Designing a minibinder against an ApeI dehydratase-like domain

A tryptophan on a surface loop marks this site on a bacterial ApeI dehydratase-like domain-containing protein. Beside it lie a helix with nonpolar side chains and a stretch of chain with backbone groups open to hydrogen bonding. Every structure here, and every gain or loss in binding, is a computational estimate rather than a measurement.

Target sequence: MTKNEQEAWYSLTNIKRTSSNEIFADAIAYENSPWFSGHFPGEPILPGVAQLGMVFNVIKRVCGKNWKISGVKRVKFKRIIKPGDKIKIITNKKDDENSLHTFQVMVDSHIACSGILAVEKITDKNIG

Starting binder, 64 residues: MSLEEYIKKIKELLGKFDEELKEIFEAFIKAVEKAEKEYSKEELIQIFKPLLKLMKYMAGEEEQ

Structure prediction before any mutation:
């Protein structure tokens, strides 16, 4: 796998603004992902933290590079995601400043993870 | 980097996230630590290295 595709232990494709506030993306977590190697005996599972990373990447791909996560709200993990699952990510902007985004991570037409991602612009407030 | 250094940096980055996000990361770390008796140090590094990269990326400290 190439550097660019390997930096993400998953692929994001078909990233598409479906309305002024809504973004849709397809994803697949690679079988050779570090998240699955030796992780949790007997059951290779995409961790919740990795799922949040995928959602954040979707937001950055559309909103720009200069954002960081400050937090999350009402995150629920409802289904296990396994290597090779076809994943759909849907995000909806909640505010005019792009700071709050609802999200759904879906597998097989069911919600596997949902919640609100809170992001902040990266600002250097230190001396400078 | 040693396993201990990865863990130290991960714990420092937790302070950059709100309480619910911190709790999600802590649950993952606890699950990995519970399995630690079944994994070698090298295997644990393969889990904590991408975790640290992800946390730096989310905190705005590094590009992925």
């Amino acid at each position: 796998m190439t550097k660019n595709e390997q930096e993400a232990w998953y692929s994001l494709t078909n990233i598409k603004r479906t309305s002024s506030n809504e973004i849709f993306a397809d994803a697949i977590a690679y079988e050779n992902s570090p998240w699955f190697s030796g992780h949790f005996p007997g059951e290779p599972i995409l961790p919740g933290v990795a799922q949040l990373g995928m959602v954040f990447n979707v937001i950055k791909r559309v909103c720009g590079k200069n954002w960081k996560i400050s937090g999350v709200k009402r995150v629920k993990f409802k289904r296990i995601i396994k290597p090779g699952d076809k994943i759909k990510i849907i995000t909806n902007k909640k505010d005019d400043e792009n700071s709050l985004h609802t999200f759904q991570v879906m597998v097989d037409s069911h919600i596997a993870c949902s919640g609100i991602l809170a992001v902040e612009k990266i600002t250097d407030k230190n001396i400078g | 980097m040693s396993l201990e250094e990865y863990i130290k940096k991960i714990k420092e980055l937790l302070g950059k996230f709100d309480e619910e996000l911190k709790e999600i990361f802590e649950a993952f770390i606890k699950a990995v630590e519970k399995a630690e008796k079944e994994y070698s140090k090298e295997e644990l590094i393969q889990i904590f290295k991408p975790l640290l990269k992800l946390m730096k990326y989310m905190a705005g400290e590094e590009e992925q």

At the start, the binder's second helix sets Ile24, Phe25 and Phe28 against a nonpolar patch that includes target Val49 and Phe77. Its third helix lays Pro50, Leu51 and Leu54 on target Trp35, while binder Asp18, Glu20 and Met58 hydrogen-bond to target backbone. Every mutation is in the binder, and each trial is compared with the current lead, the best design so far. Mutations come in groups, so explanations for any one of them are inferences.

What is the expected binding outcome of Phe17→Met/Glu38→Asp/Ala59→Gly/Gly60→Glu? Probably much weaker binding. These positions scarcely touch the target, yet nearby binder Asp18 loses its hydrogen bonds to target Ser70 and Val72. Moving a flexible glycine from the loop into the helix may unsettle the binder, though the contacts leave the cause open.

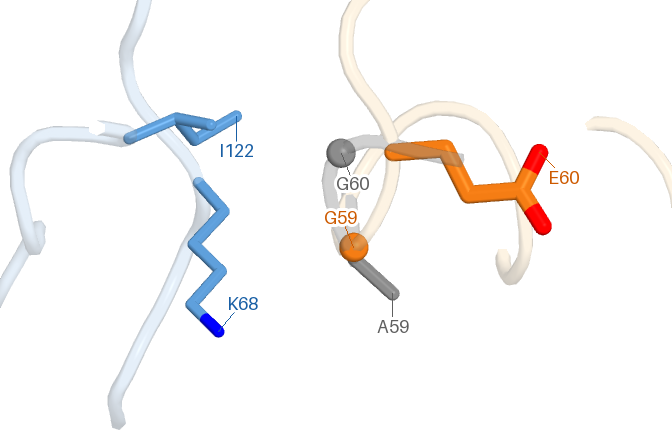
Gly60→Glu and Ala59→Gly near target Lys68 and Ile122, with old side chains gray, new ones orange and target residues blue. The close-ups each come from a single predicted structure, whose polar contacts are dashed; the text counts only contacts that most of the models share.

Is Glu20→Met/Phe25→Leu/Leu54→Glu/Ala59→Lys a predicted gain, a loss or neutral? A large loss, with no reliable placement on the target. In the lead, Glu20 hydrogen-bonds to the backbone of target Arg74 and Val75, a job methionine's side chain is poorly suited to. Glu54 also brings a charge to where leucine covers target Trp35 and Val49.

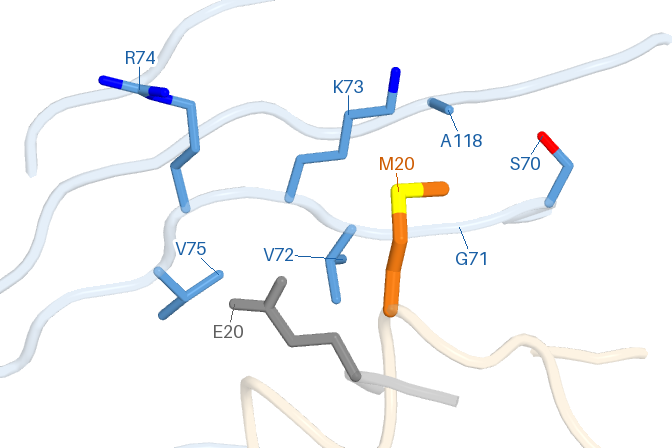
Glu20→Met beside target Val72, Lys73, Arg74 and Val75.

What happens to modelled binding with Glu20→Arg/Phe25→Tyr/Gln46→Arg/Leu54→Met? A reduction. Arg20 lacks glutamate's backbone hydrogen bonds and only grazes target Val72 and Lys73, plausibly because its positive charge suits this basic stretch poorly. Tyr25 still meets target Val49, while Met54 keeps target Trp35 but trades Val49 for Ala50 and Gly53.

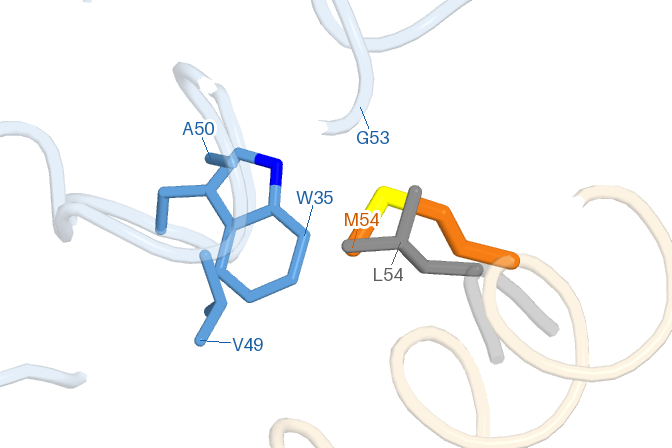
Leu54→Met among target Trp35, Val49, Ala50 and Gly53.

Does Ile24→Tyr/Pro50→Ser/Leu54→Glu/Ala59→Ser reduce predicted affinity? Yes, sharply, and no dependable complex emerges. Tyrosine may be too large for the space Ile24 fills against target Leu52, Val75 and Phe77. Ser50 and Glu54 also make the face that covers target Trp35 more polar.

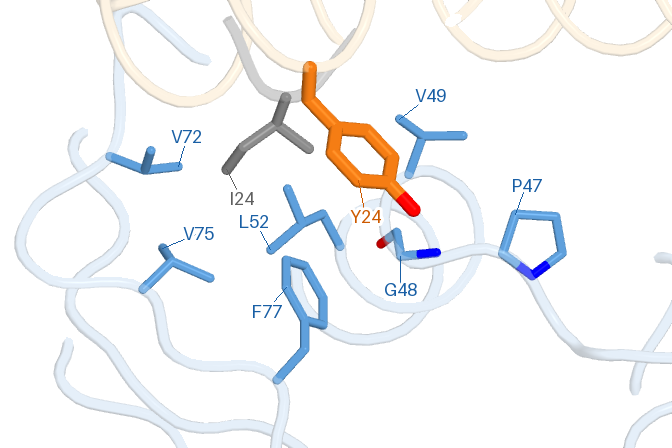
Ile24→Tyr, superimposed on the earlier design's pose, near target Leu52, Val75 and Phe77.

What is expected of Phe17→Leu/Ala31→Asp/Ile47→Lys/Leu51→Tyr? Probably diminished binding. Lys47 gains a hydrogen bond to the backbone of target Gly38, and Tyr51 reaches target Val49 as well as Trp35. However, binder Phe28 loses target Trp35, and Asp18 loses its bond to target Ser70. New contacts at mutated positions can come with losses elsewhere.

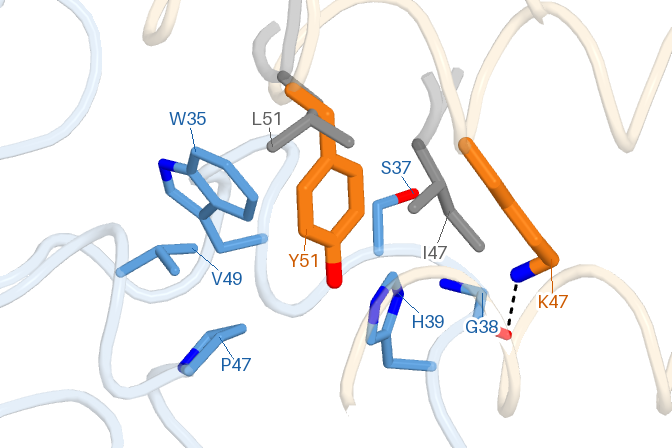
Leu51→Tyr and Ile47→Lys near target Trp35, Gly38 and Val49.

Does Ala31→Arg/Glu38→Asn/Tyr39→Phe/Pro50→Ala count as a computed gain, a loss or neutral? A gain, and this variant becomes the current lead. Arg31 rests against target Phe40, which alanine hardly reached. Phe39 gives up tyrosine's hydrogen bonds but lies along target Gly38, His39 and Phe40. Ala50 keeps proline's contacts with target Pro34 and Trp35 and may make a more regular helix. The credit belongs to the group.

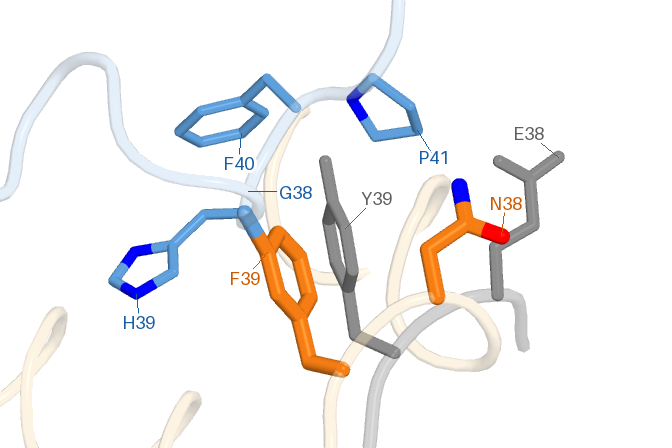
Tyr39→Phe and Glu38→Asn beside target Gly38, His39, Phe40 and Pro41.

What is the predicted result of Phe25→Leu/Val32→Glu/Ala59→Arg/Glu63→Arg? A reduction in binding. Leu25 still touches target Val49, but Glu32 loses valine's nonpolar contact with target Phe40. Arg59 hydrogen-bonds to the backbone of target Ile69 while bringing its charge close to target Lys68, and that repulsion may offset the bond.

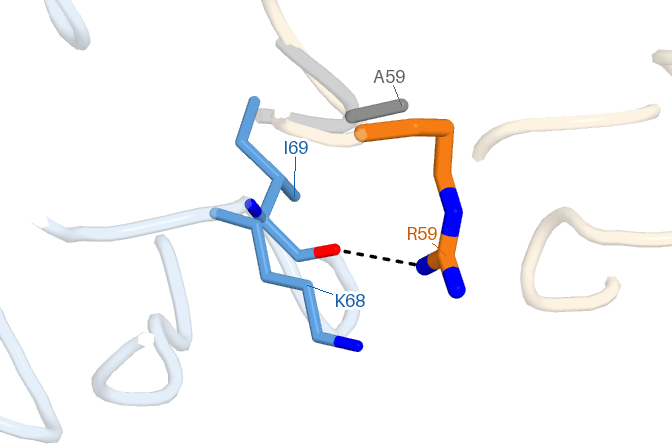
Ala59→Arg beside target Lys68 and Ile69.

Does Leu21→Glu/Glu43→Gln/Tyr57→Asn/Gln64→Tyr lower modelled affinity? Yes, greatly. Glu21 keeps leucine's neighbors, target Ile69, Gly71 and Val72, but presses a charge against nonpolar groups. Binder Asn57 hydrogen-bonds to target Asn57 and Lys60, yet has no ring to lay across them. Extra polar contacts, including Gln43's bond to target His39, apparently do not compensate.

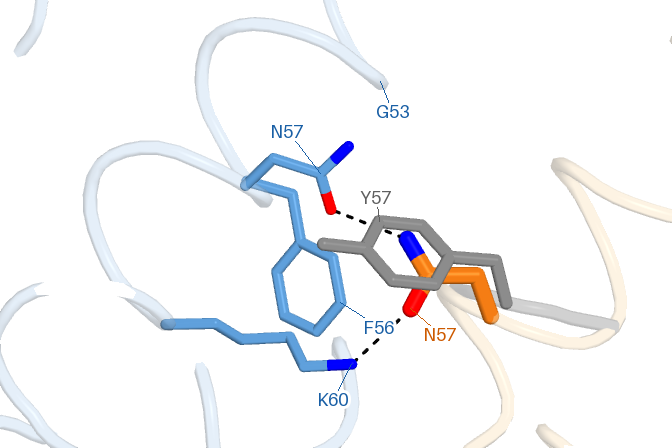
Tyr57→Asn near target Phe56, Asn57 and Lys60.

What binding outcome is expected for Arg31→Asn/Phe39→Tyr/Ala50→Pro/Leu54→Phe? Probably a steep decline. The restored Tyr39 now leans only on target Pro41, and the restored Pro50 shifts from target Trp35 toward Trp9. Phe54, like methionine earlier, loses target Val49 and meets Ala50 and Gly53, suggesting that leucine's shape matters as well as its greasiness.

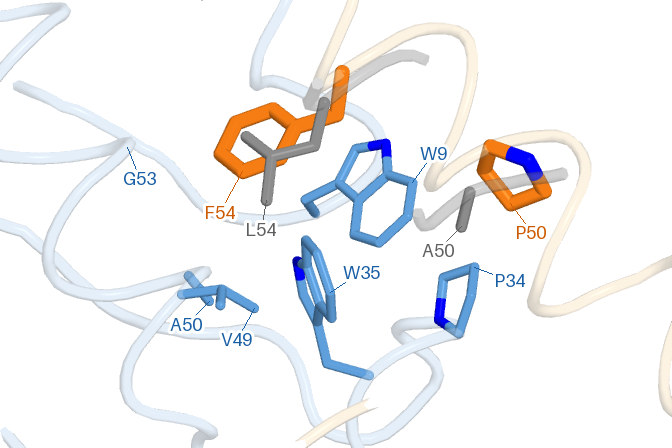
Leu54→Phe and Ala50→Pro near target Trp9, Pro34, Trp35 and Val49.

Is Glu20→Lys/Ala50→Ser/Leu51→Lys/Glu63→Arg a gain, a loss or neutral in the predictions? A heavy loss, leaving the binder's position uncertain. Lysine's side chain cannot accept the backbone hydrogen bonds that Glu20 makes, and it puts a positive charge beside target Lys73 and Arg74. Ser50 and Lys51 add polarity next to target Trp35.

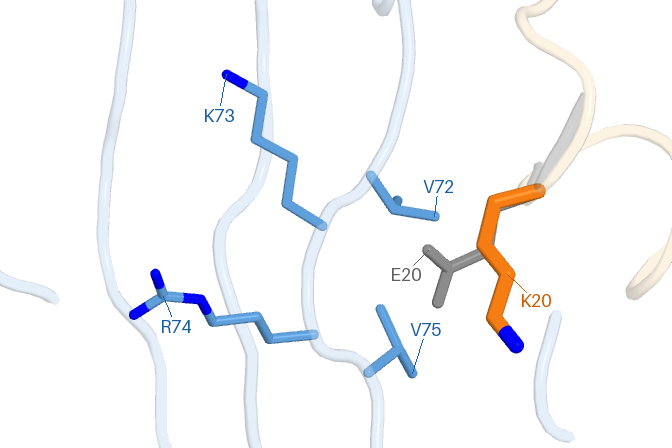
Glu20→Lys beside target Val72, Lys73, Arg74 and Val75.

What is the computed effect of Ile24→His/Arg31→Ser/Gln46→Arg/Glu63→Asn on binding? An improvement, and all four mutations pass into the new lead. His24 keeps target Val75 and Phe77 but lets go of Leu52, and its compact ring may fit where tyrosine's would not. Arg46 hydrogen-bonds to the backbone of target Asn32 and lies on Pro34, where glutamine had no lasting contact. It made no such bond in its earlier appearance, so context seems to matter. Ser31 gives up target Phe40, showing that the arginine there is dispensable in this combination.

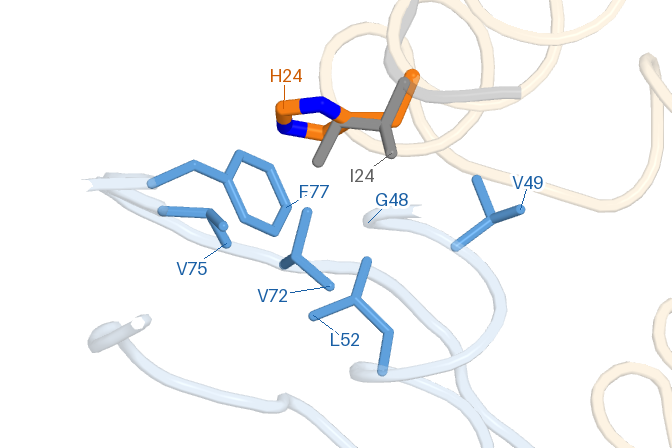
Ile24→His near target Leu52, Val75 and Phe77.

Does Leu21→Phe/Phe25→Gln/Val32→Ala/Glu61→Lys weaken predicted binding? Yes, severely, and no trustworthy pose is found. Phenylalanine may crowd the spot where Leu21 fits against target Ile69 and Val72, while Gln25 replaces the ring on target Val49 with a polar amide.

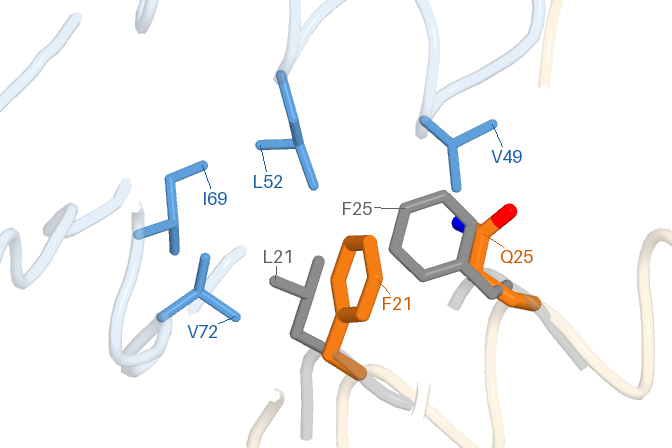
Leu21→Phe and Phe25→Gln, superimposed on the earlier design's pose, near target Val49, Ile69 and Val72.

What should be expected from Asp18→Ser/Phe25→Tyr/Glu43→Asp/Leu51→His? Probably far weaker binding. The binder docks differently: Ser18 loses aspartate's hold on target Gly71 and Val72, and Tyr25 leaves target Val49. His51 moves from target Trp35 to Pro47, Gly48 and Phe77, while Asp43 moves from target Ser37 to Val72. These contacts reflect the whole rearrangement and say little about any single mutation.

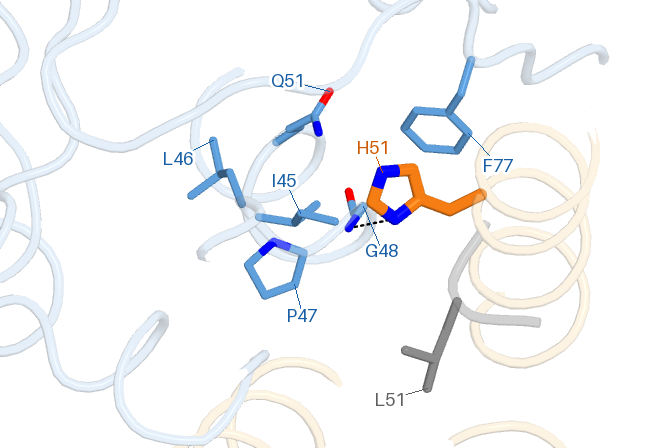
Leu51→His near target Pro47, Gly48 and Phe77, with the two designs superimposed.

Is Glu43→Lys/Arg46→Lys/Leu54→Tyr/Tyr57→Arg a modelled gain, a loss or neutral? A large loss. Lys43 drops the contact with target Ser37, and Lys46 keeps arginine's charge but not its hold on target Asn32 and Pro34. Tyr54 leaves target Trp35 and Val49 to hydrogen-bond with the target helix backbone. Arg57 forms a salt bridge with target Glu7 but abandons Phe56, Asn57 and Lys60, probably a poor exchange.

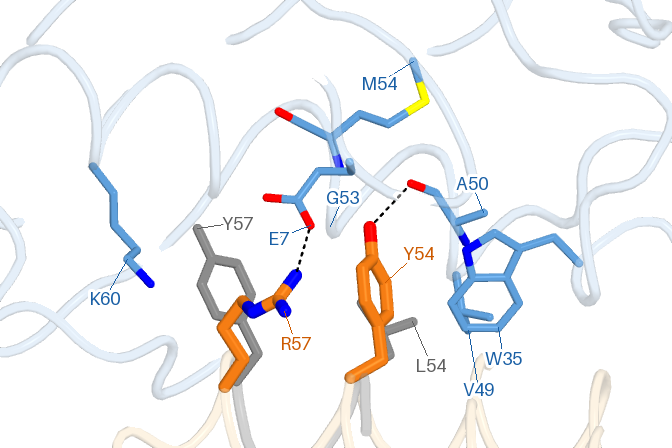
Tyr57→Arg and Leu54→Tyr near target Glu7, Trp35, Val49 and Lys60.

What do the predictions give for Phe25→Met/Arg46→Lys/Leu51→Tyr/Glu61→Pro? A large reduction in binding, with the binder in another orientation. Met25 loses target Val49, Lys46 moves from target Asn32 and Pro34 to Val72, and Tyr51 leaves target Trp35 for Ile45, Gly48 and Phe77. Tyr51 kept its place in an earlier trial, so it is unlikely to explain the move alone.

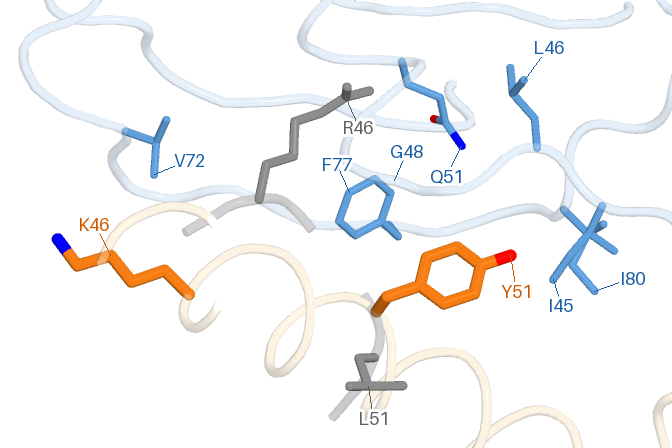
Leu51→Tyr and Arg46→Lys near target Ile45, Val72 and Phe77, with the two designs superimposed.

Does Val32→Ala/Ile47→Thr/Leu51→Gly/Leu54→Gln reduce computed affinity? Yes, by a wide margin. Thr47 adds hydrogen bonds to the backbone of target Pro34 and Gly38, and Gln54 adds one to target Asn57. But Gly51 only brushes target Trp35, and Gln54 loses target Val49. The thinner nonpolar cover, perhaps with a helix loosened by glycine, seems to outweigh the new bonds.

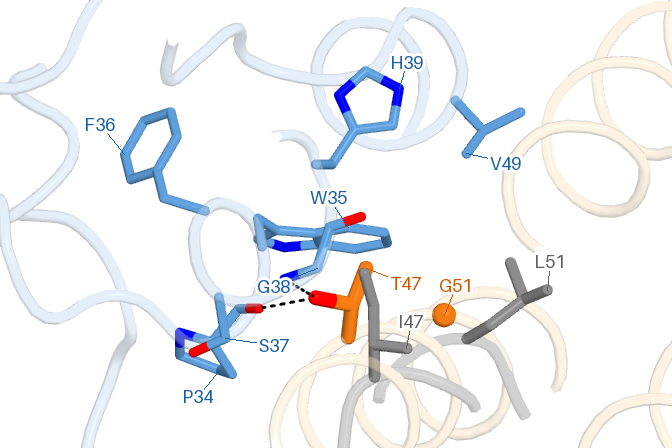
Ile47→Thr and Leu51→Gly near target Pro34, Trp35 and Gly38.

What is the expected outcome of Asp18→Pro/Asn38→Lys/Phe39→Met/Ala50→Gly? Probably greatly diminished binding. Pro18 sits on target Ser70 and Gly71 but loses the hydrogen bond to Val72, and binder Glu20 loses its bond to target Arg74. Lys38 and Met39 cover less of the target loop, and Gly50 lacks the methyl group that meets target Pro34 and Trp35.

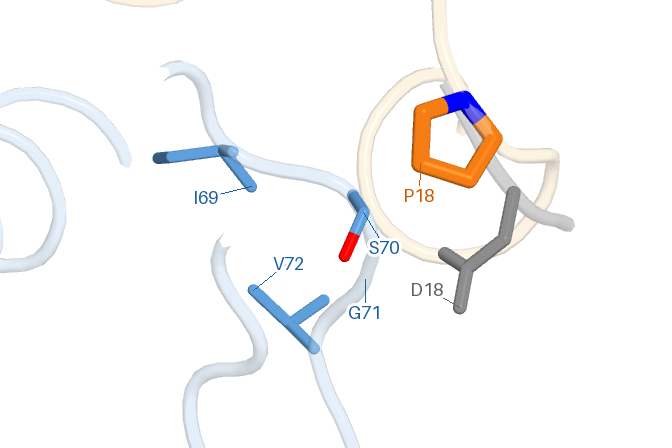
Asp18→Pro beside target Ser70, Gly71 and Val72.

The best design overall comes from the eleventh trial, building on the sixth. It carries Ile24→His/Ala31→Ser/Glu38→Asn/Tyr39→Phe/Gln46→Arg/Pro50→Ala/Glu63→Asn and is predicted, with a confidently modelled interface, to bind better than the start.

Final sequence: MSLEEYIKKIKELLGKFDEELKEHFEAFIKSVEKAEKNFSKEELIRIFKALLKLMKYMAGEENQ

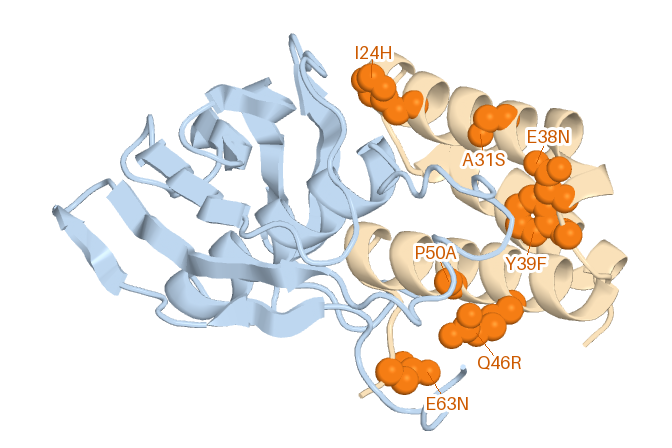
The final complex, with the target pale blue, the binder pale orange and side chains that differ from the start as orange spheres.

The predictions favor a nonpolar center over target Trp35 and Val49, made of binder Phe25, Phe28, Ile47, Ala50, Leu51 and Leu54. Along target Ile69 to Val75, they favor acidic Asp18 and Glu20 for backbone hydrogen bonds, with Leu21 and Met58 supplying nonpolar contact. Around the rim, they favor a compact His24 on target Phe77, Asn38 and Phe39 on the loop at target Gly38, Arg46 reaching target Asn32, and Tyr57's ring across target Phe56 and Lys60.

They disfavor positive charge at binder position 20, charge at 21, 51 or 54, glycine in the third helix, and larger rings at 21, 51 or 54. No mutation is tested alone, so these preferences are provisional, but variants that trade close nonpolar contact at the center for extra hydrogen bonds are repeatedly predicted to bind less well.